The target is DNA-directed RNA polymerase subunit Rpo5.

Target sequence: MVDVSQHELVPEHTVLDEETLDGVLADYDIDRTELPKIKYKDPALPDNAEIGDVVEIVRDSRTTDEAVVYRLVIE

Starting nanobody, numbered sequentially along the chain: QLQLVESGGGLVQAGGSLRLSCTASGSVRAQGWFRQGPGKEREFVAVIQVTNGFIYYVDSVKGRFTISRDNAKNTLYLQMNSLKSEDTAVYYCAARESDYYDSSRYWGKGTRVTVSS

Structure prediction before any mutation:
């Protein structure tokens, strides 16, 4: 049974709601335009992503300590 | 189902101005404009994130186009100044419903803008 290996093959990109985004930006003391960018046509984006959204990207954390990054969706 | 109704398109000479409107039938978290010129793919123009007011423009329209929204009327506007022939397109309103789990982007039927020289 190889249930764990299936989860390792699926990178997670999640659109942040306004409340969560406000918390992230406040914690980092930055403006959303200072975030690294991702193009809205990028196939890794979830279907609900819109230009101006911020996505949370979760890497497989079994081998690393840092699993979460944020990117601003742009044209 | 969310519905978007555009208006304000027309024929205008280069250097002129037009104001487009788009009224949404329900609650939206983002509302914006795309356009499709002759023989071209639909391209992004501008968006406003409704809940926090964040605005983003494609580079080719910065300084000439202004997006805004009247929240009481649930209506998005695009003020287009200093129009150029390359701005000729059908302009489509687009929106995301407030529910973040809704994966659809909703589209209006479009309003035609023709810029003549």
């Amino acid at each position: 049974m190889v249930d764990v290996s299936q989860h390792e093959l699926v990178p997670e990109h999640t659109v942040l709601d306004e409340e969560t985004l406000d918390g992230v930006l406040a914690d980092y003391d930055i403006d959303r335009t200072e975030l690294p960018k991702i193009k809205y046509k990028d196939p890794a984006l979830p279907d609900n992503a819109e230009i101006g959204d911020v996505v949370e990207i979760v890497r497989d954390s079994r081998t690393t300590d840092e699993a979460v990054v944020y990117r601003l969706v742009i044209e | 189902q969310l519905q978007l109704v555009e208006s304000g398109g027309g024929l205008v000479q280069a250097g002129g101005s037009l104001r487009l409107s788009c009224t949404a039938s329900g609650s939206v978290r983002a509302q914006g404009w795309f356009r499709q010129g002759p023989g071209k793919e639909r391209e992004f123009v501008a968006v406003i994130q409704v809940t926090n007011g964040f605005i983003y423009y494609v580079d080719s329209v910065k300084g000439r186009f202004t997006i805004s929204r009247d929240n009481a009327k649930n209506t998005l506007y695009l003020q287009m100044n200093s129009l150029k022939s390359e701005d000729t397109a059908v302009y489509y309103c687009a929106a995301r419903e407030s529910d973040y789990y809704d994966s659809s982007r909703y589209w209006g039927k479009g309003t035609r803008v023709t810029v003549s020289s």

All structures and binding effects described here come from computation, not from experiment.

The first mutant, Y56W in the nanobody, is predicted to stabilize the complex. The original tyrosine rests against the target's I51, I74 and E75. Tryptophan keeps both isoleucine contacts and forms a hydrogen bond to E75, while elsewhere the binder's T51 loses its packing against target E18. The indole probably suits this patch because it offers a broad nonpolar face to the isoleucines along with an NH that can donate a hydrogen bond. Y56W is kept, and this design becomes the baseline, the best so far, on which the next mutant is built and judged.

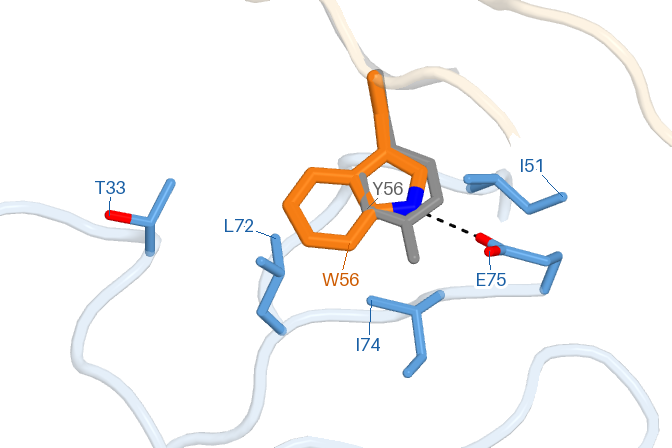
Y56W, with the old side chain in gray, the new one in orange, and target residues T33, I51, L72, I74 and E75 in blue. Dashes in these pictures mark polar contacts in a single prediction; the text follows the consensus of the predictions, so the two can differ.

Q49V scores far below the baseline. The binder's Q49 hydrogen-bonds to the target's D53 and to the backbone of I51, and lies against G52 between them. Valine is shorter and has no polar group to make either bond, which may be why the mutant cannot be placed reliably on the target. Glutamine stays.

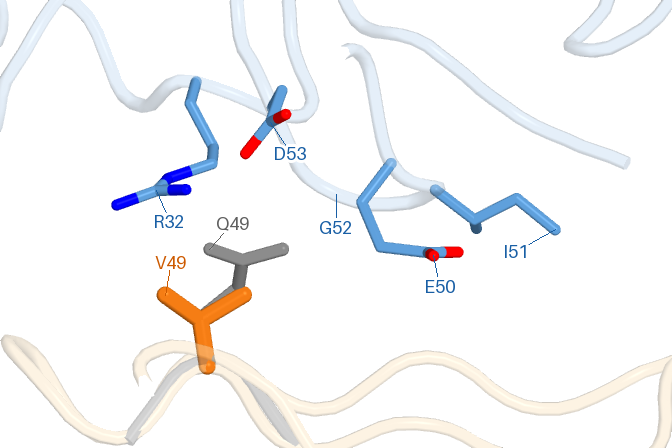
Q49V overlaid on the baseline pose, near target residues I51, G52 and D53.

N52M is predicted to be helpful. The binder's asparagine only grazes target E18 and R32, whereas methionine settles against the helical residues E18 and D22. Its longer, flexible side chain plausibly reaches the carbon portions of these acids, so even a charged surface can offer useful packing. Elsewhere, the binder's T51 regains its contact with E18 and its R96 gains a hydrogen bond to target Y40, both of which may contribute. The baseline is now Y56W/N52M.

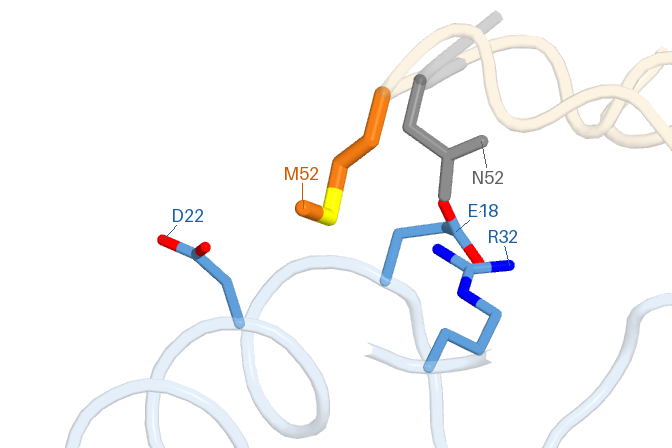
N52M beside target residues E18, D22 and R32.

R105P is predicted to destabilize the complex severely. In the baseline, the binder's R105 forms a salt bridge with target E50, and it both leans on and hydrogen-bonds to target Y40. Proline has neither the charge nor the hydrogen-bond donors, and it also constrains the backbone. No dependable binding mode emerges, and this mutant alone cannot separate those possible causes.

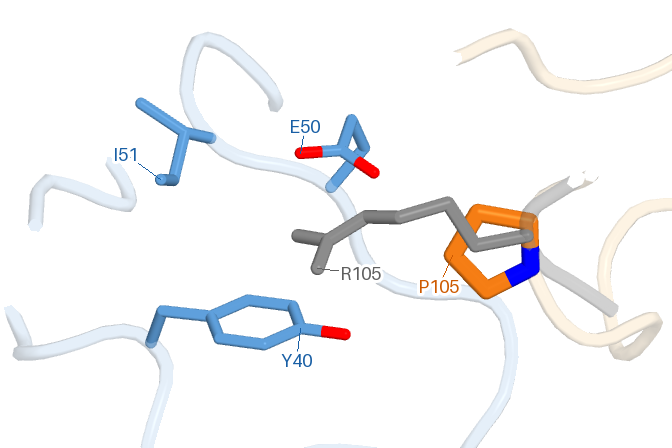
R105P superimposed on the baseline pose, with target residues Y40, E50 and I51.

R29Y scores far below the baseline. The binder's R29 makes a salt bridge to target D53 and a hydrogen bond to the backbone of N48. With tyrosine, the nanobody's position becomes uncertain. A neutral ring cannot replace the ion pair, and its single hydroxyl is probably a poor stand-in for arginine's several donors.

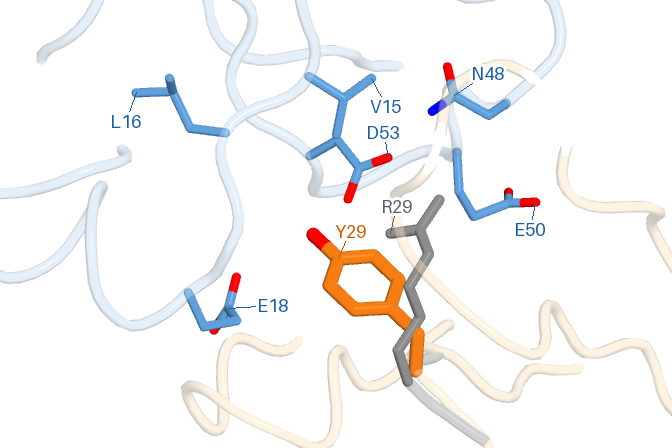
R29Y overlaid on the baseline pose, among target residues including N48, E50 and D53.

M52E is predicted to be very harmful. The binder's M52 lies against target E18 and D22, and glutamate, though similar in length, would bring a negative charge up to those two acids. Repulsion is the likely explanation, although there is no trustworthy model of the mutant complex to show it. Methionine is retained.

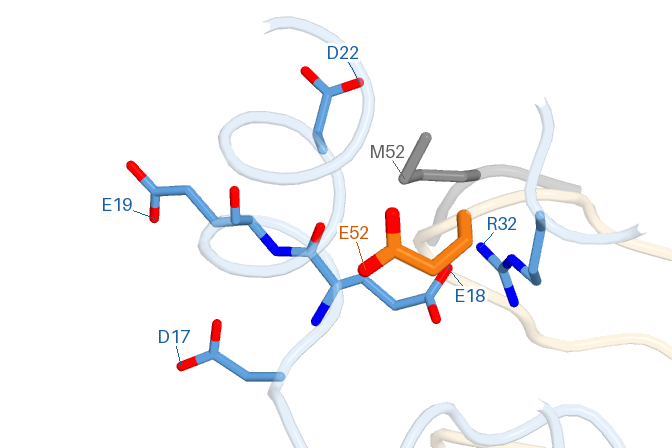
M52E set onto the baseline pose, near target residues D17, E18, E19, D22 and R32.

The charge reversal R105E is predicted to destabilize the complex greatly. Where the binder's arginine pairs with target E50 and engages Y40, glutamate would set one acid facing another. The mutant finds no convincing placement. Since glutamate lacks proline's backbone constraint, the result suggests that the arginine side chain itself matters.

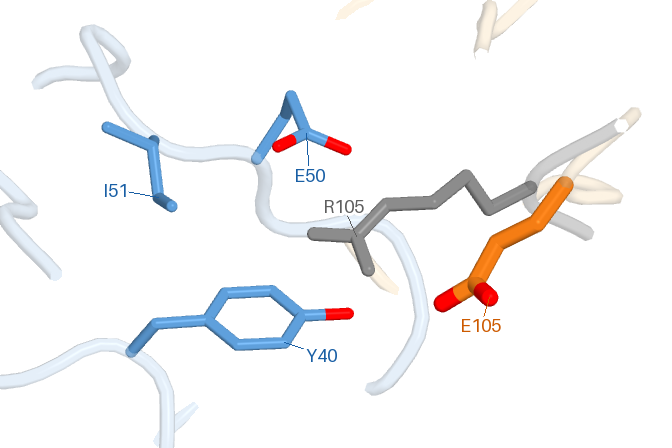
R105E overlaid on the baseline pose, with target residues Y40, E50 and I51.

With F54D, the design scores far below the baseline. The binder's phenylalanine nestles among target R32, T33, G52 and L72, and aspartate trades all that packing for a salt bridge to R32. The binder's W56 also shifts toward target I51 and G52, giving up I74 and its bond to E75, and its R96 loses the bond to Y40. A new ion pair apparently cannot repay the loss of a well-seated ring and the rearrangement that comes with it.

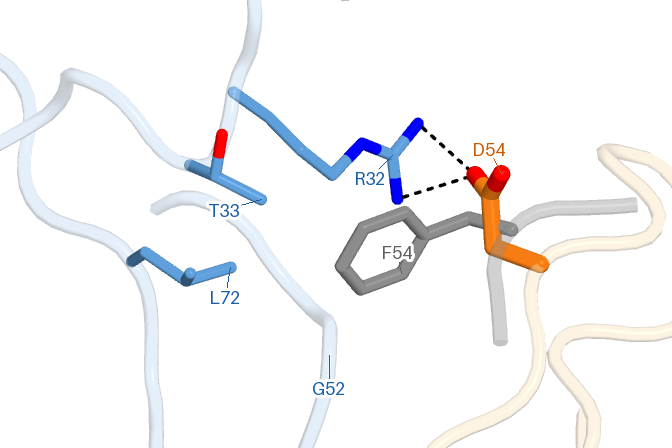
F54D among target residues R32, T33, G52 and L72.

D102R is predicted to be harmless, scoring about level with the baseline. Whether aspartate or arginine, this binder residue only brushes target N48. It seems too peripheral for even a reversed charge to matter. With no clear gain, the mutation is not carried forward.

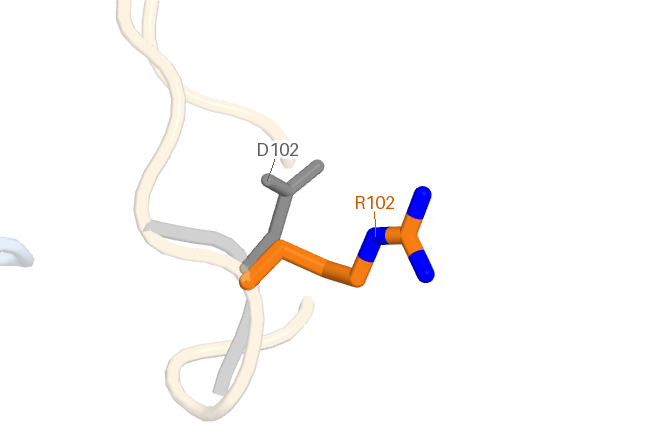
D102R, with no target residue close enough to be drawn.

R96H is predicted to be highly harmful. The binder's R96 hydrogen-bonds to target Y40 and to the backbones of D47 and A49, lies along N48 and E50, and forms a salt bridge with E50. Histidine manages only packing and a hydrogen bond with E50. Being shorter and mostly neutral, it presumably cannot span this target loop, and a new contact between the binder's S103 and target N48 does not compensate.

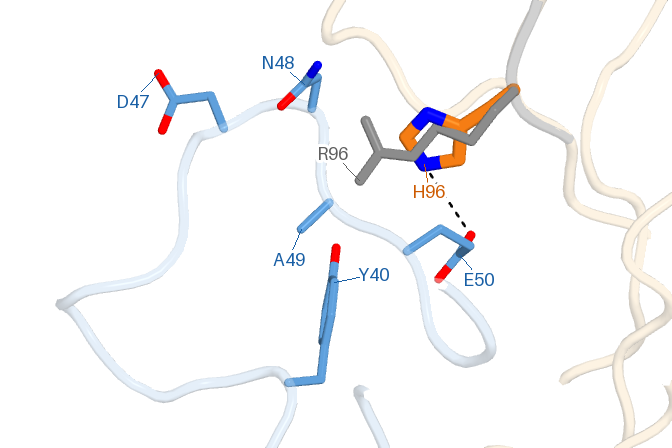
R96H beside target residues Y40, D47, N48, A49 and E50.

R105Y scores far below the baseline. Tyrosine could in principle pack against target Y40 and donate a hydrogen bond, as the binder's arginine does, but it cannot form the salt bridge to E50. The bound arrangement is left unresolved, which hints that an aromatic ring is no substitute for charge here.

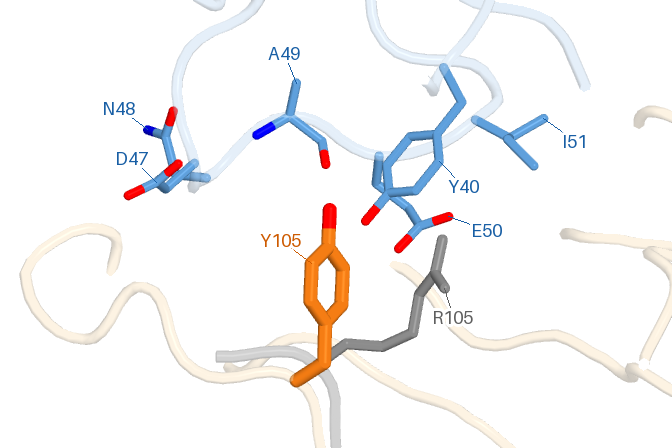
R105Y superimposed on the baseline pose, near target Y40 and the stretch from D47 to I51.

R96Y is predicted to destabilize the complex strongly. Of the binder arginine's network, tyrosine preserves only the packing against target E50. Other contacts adjust: the binder's Q49 moves its backbone hydrogen bond from target I51 to G52, and its W56 and R105 pick up packing on target T33 and E50, respectively. Together with R96H, this suggests that the site needs arginine's charge and spread of donors, which neither ring supplies.

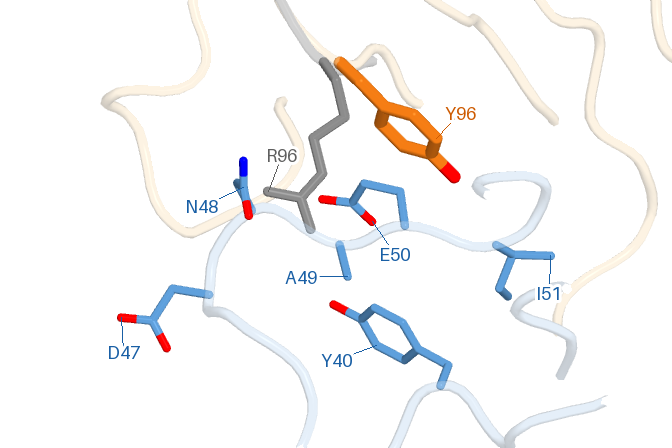
R96Y with target residues Y40, D47, N48, A49, E50 and I51.

R105K is predicted to be harmless, with no clear change from the baseline. Lysine preserves the salt bridge to target E50 and the hydrogen bond to Y40. It loses the packing on Y40, while the binder's W56 gains a contact with target T33. A positive charge on a long side chain therefore looks like the main requirement at this position. The baseline keeps arginine.

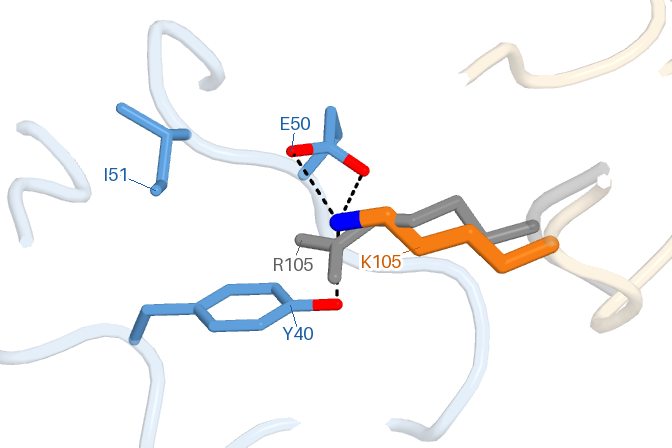
R105K beside target residues Y40, E50 and I51.

A30G scores below the baseline. The binder's alanine has only a glancing contact with target E50, glycine has no persistent contact, and the binder's W56 gains one with target T33. These small changes do not explain the drop. Glycine may loosen the backbone next to the binder's R29, but that is conjecture. Alanine stays.

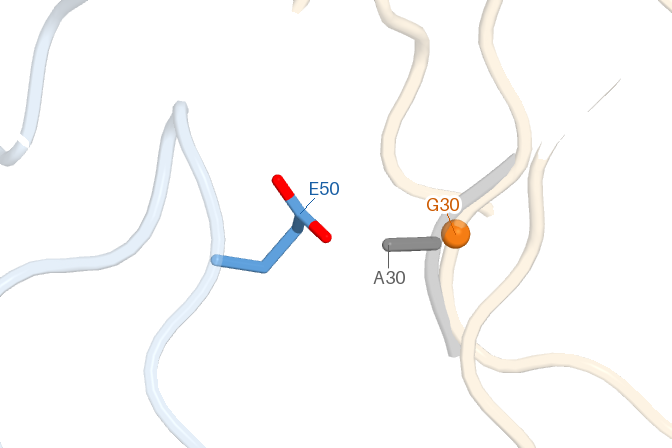
A30G near target residue E50.

R105M is predicted to be very harmful. Methionine is long and flexible like the binder's arginine, but it can neither pair with target E50 nor donate a hydrogen bond to Y40, and the mutant yields no reliable bound structure. Set beside the tolerated lysine, it suggests that length is not enough without a charged tip.

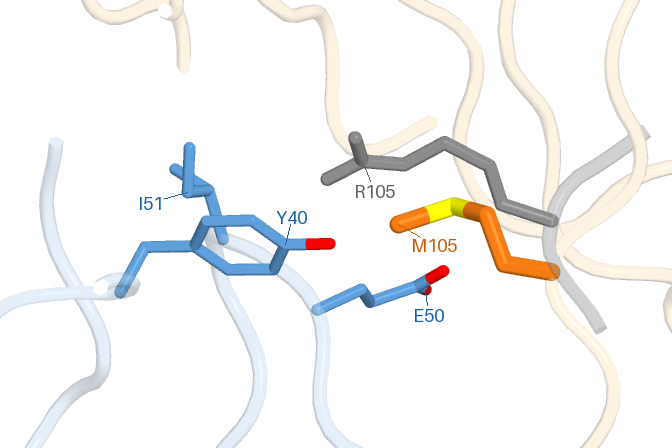
R105M with target residues Y40, E50 and I51.

Q49L scores far below the baseline. Leucine is closer than valine to the size of the binder's glutamine, yet it too leaves the nanobody's placement in doubt. Neither replacement can hydrogen-bond to target D53 or the I51 backbone, so lost polar bonding is the simplest reading of both results.

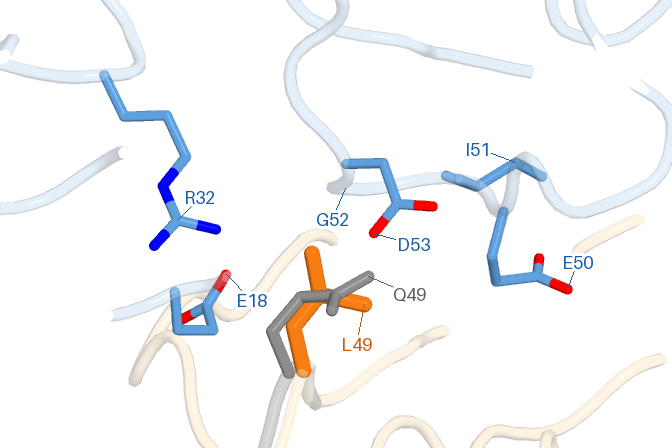
Q49L overlaid on the baseline pose, among target residues including I51, G52 and D53.

The best design overall is Y56W/N52M, which scores far above the starting nanobody, with an interface predicted at moderate confidence.

Final sequence: QLQLVESGGGLVQAGGSLRLSCTASGSVRAQGWFRQGPGKEREFVAVIQVTMGFIWYVDSVKGRFTISRDNAKNTLYLQMNSLKSEDTAVYYCAARESDYYDSSRYWGKGTRVTVSS

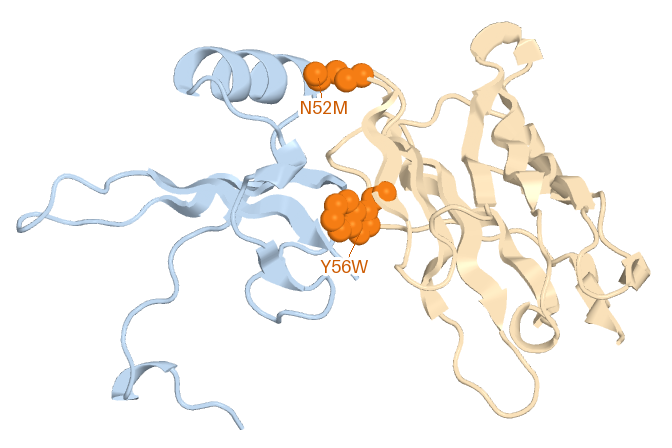
The whole final complex, with the target in pale blue, the binder in pale orange, and the side chains introduced by N52M and Y56W as orange spheres.

Against Rpo5, the predictions favor a binder that meets the acidic stretch from D47 to D53 with positive charges and hydrogen-bond donors. On the nanobody, that means arginine at 29 and 96 and glutamine at 49, each engaging both an acid and the target's backbone, plus arginine or lysine at 105 for target E50 and Y40.

Beside this polar network, they favor large side chains that pack: methionine at 52 against target E18 and D22, phenylalanine at 54 among R32, T33, G52 and L72, and tryptophan at 56, which in the final model rests on L72 and I74 and bonds to E75. The binder's F44, V47, T51, Y100 and S103 also touch the target, but their preferences are untested. The changes the predictions disfavor are acids at 52 or 54, nonpolar replacements at 49, glycine at 30, and loss of the positive charge at 29, 96 or 105.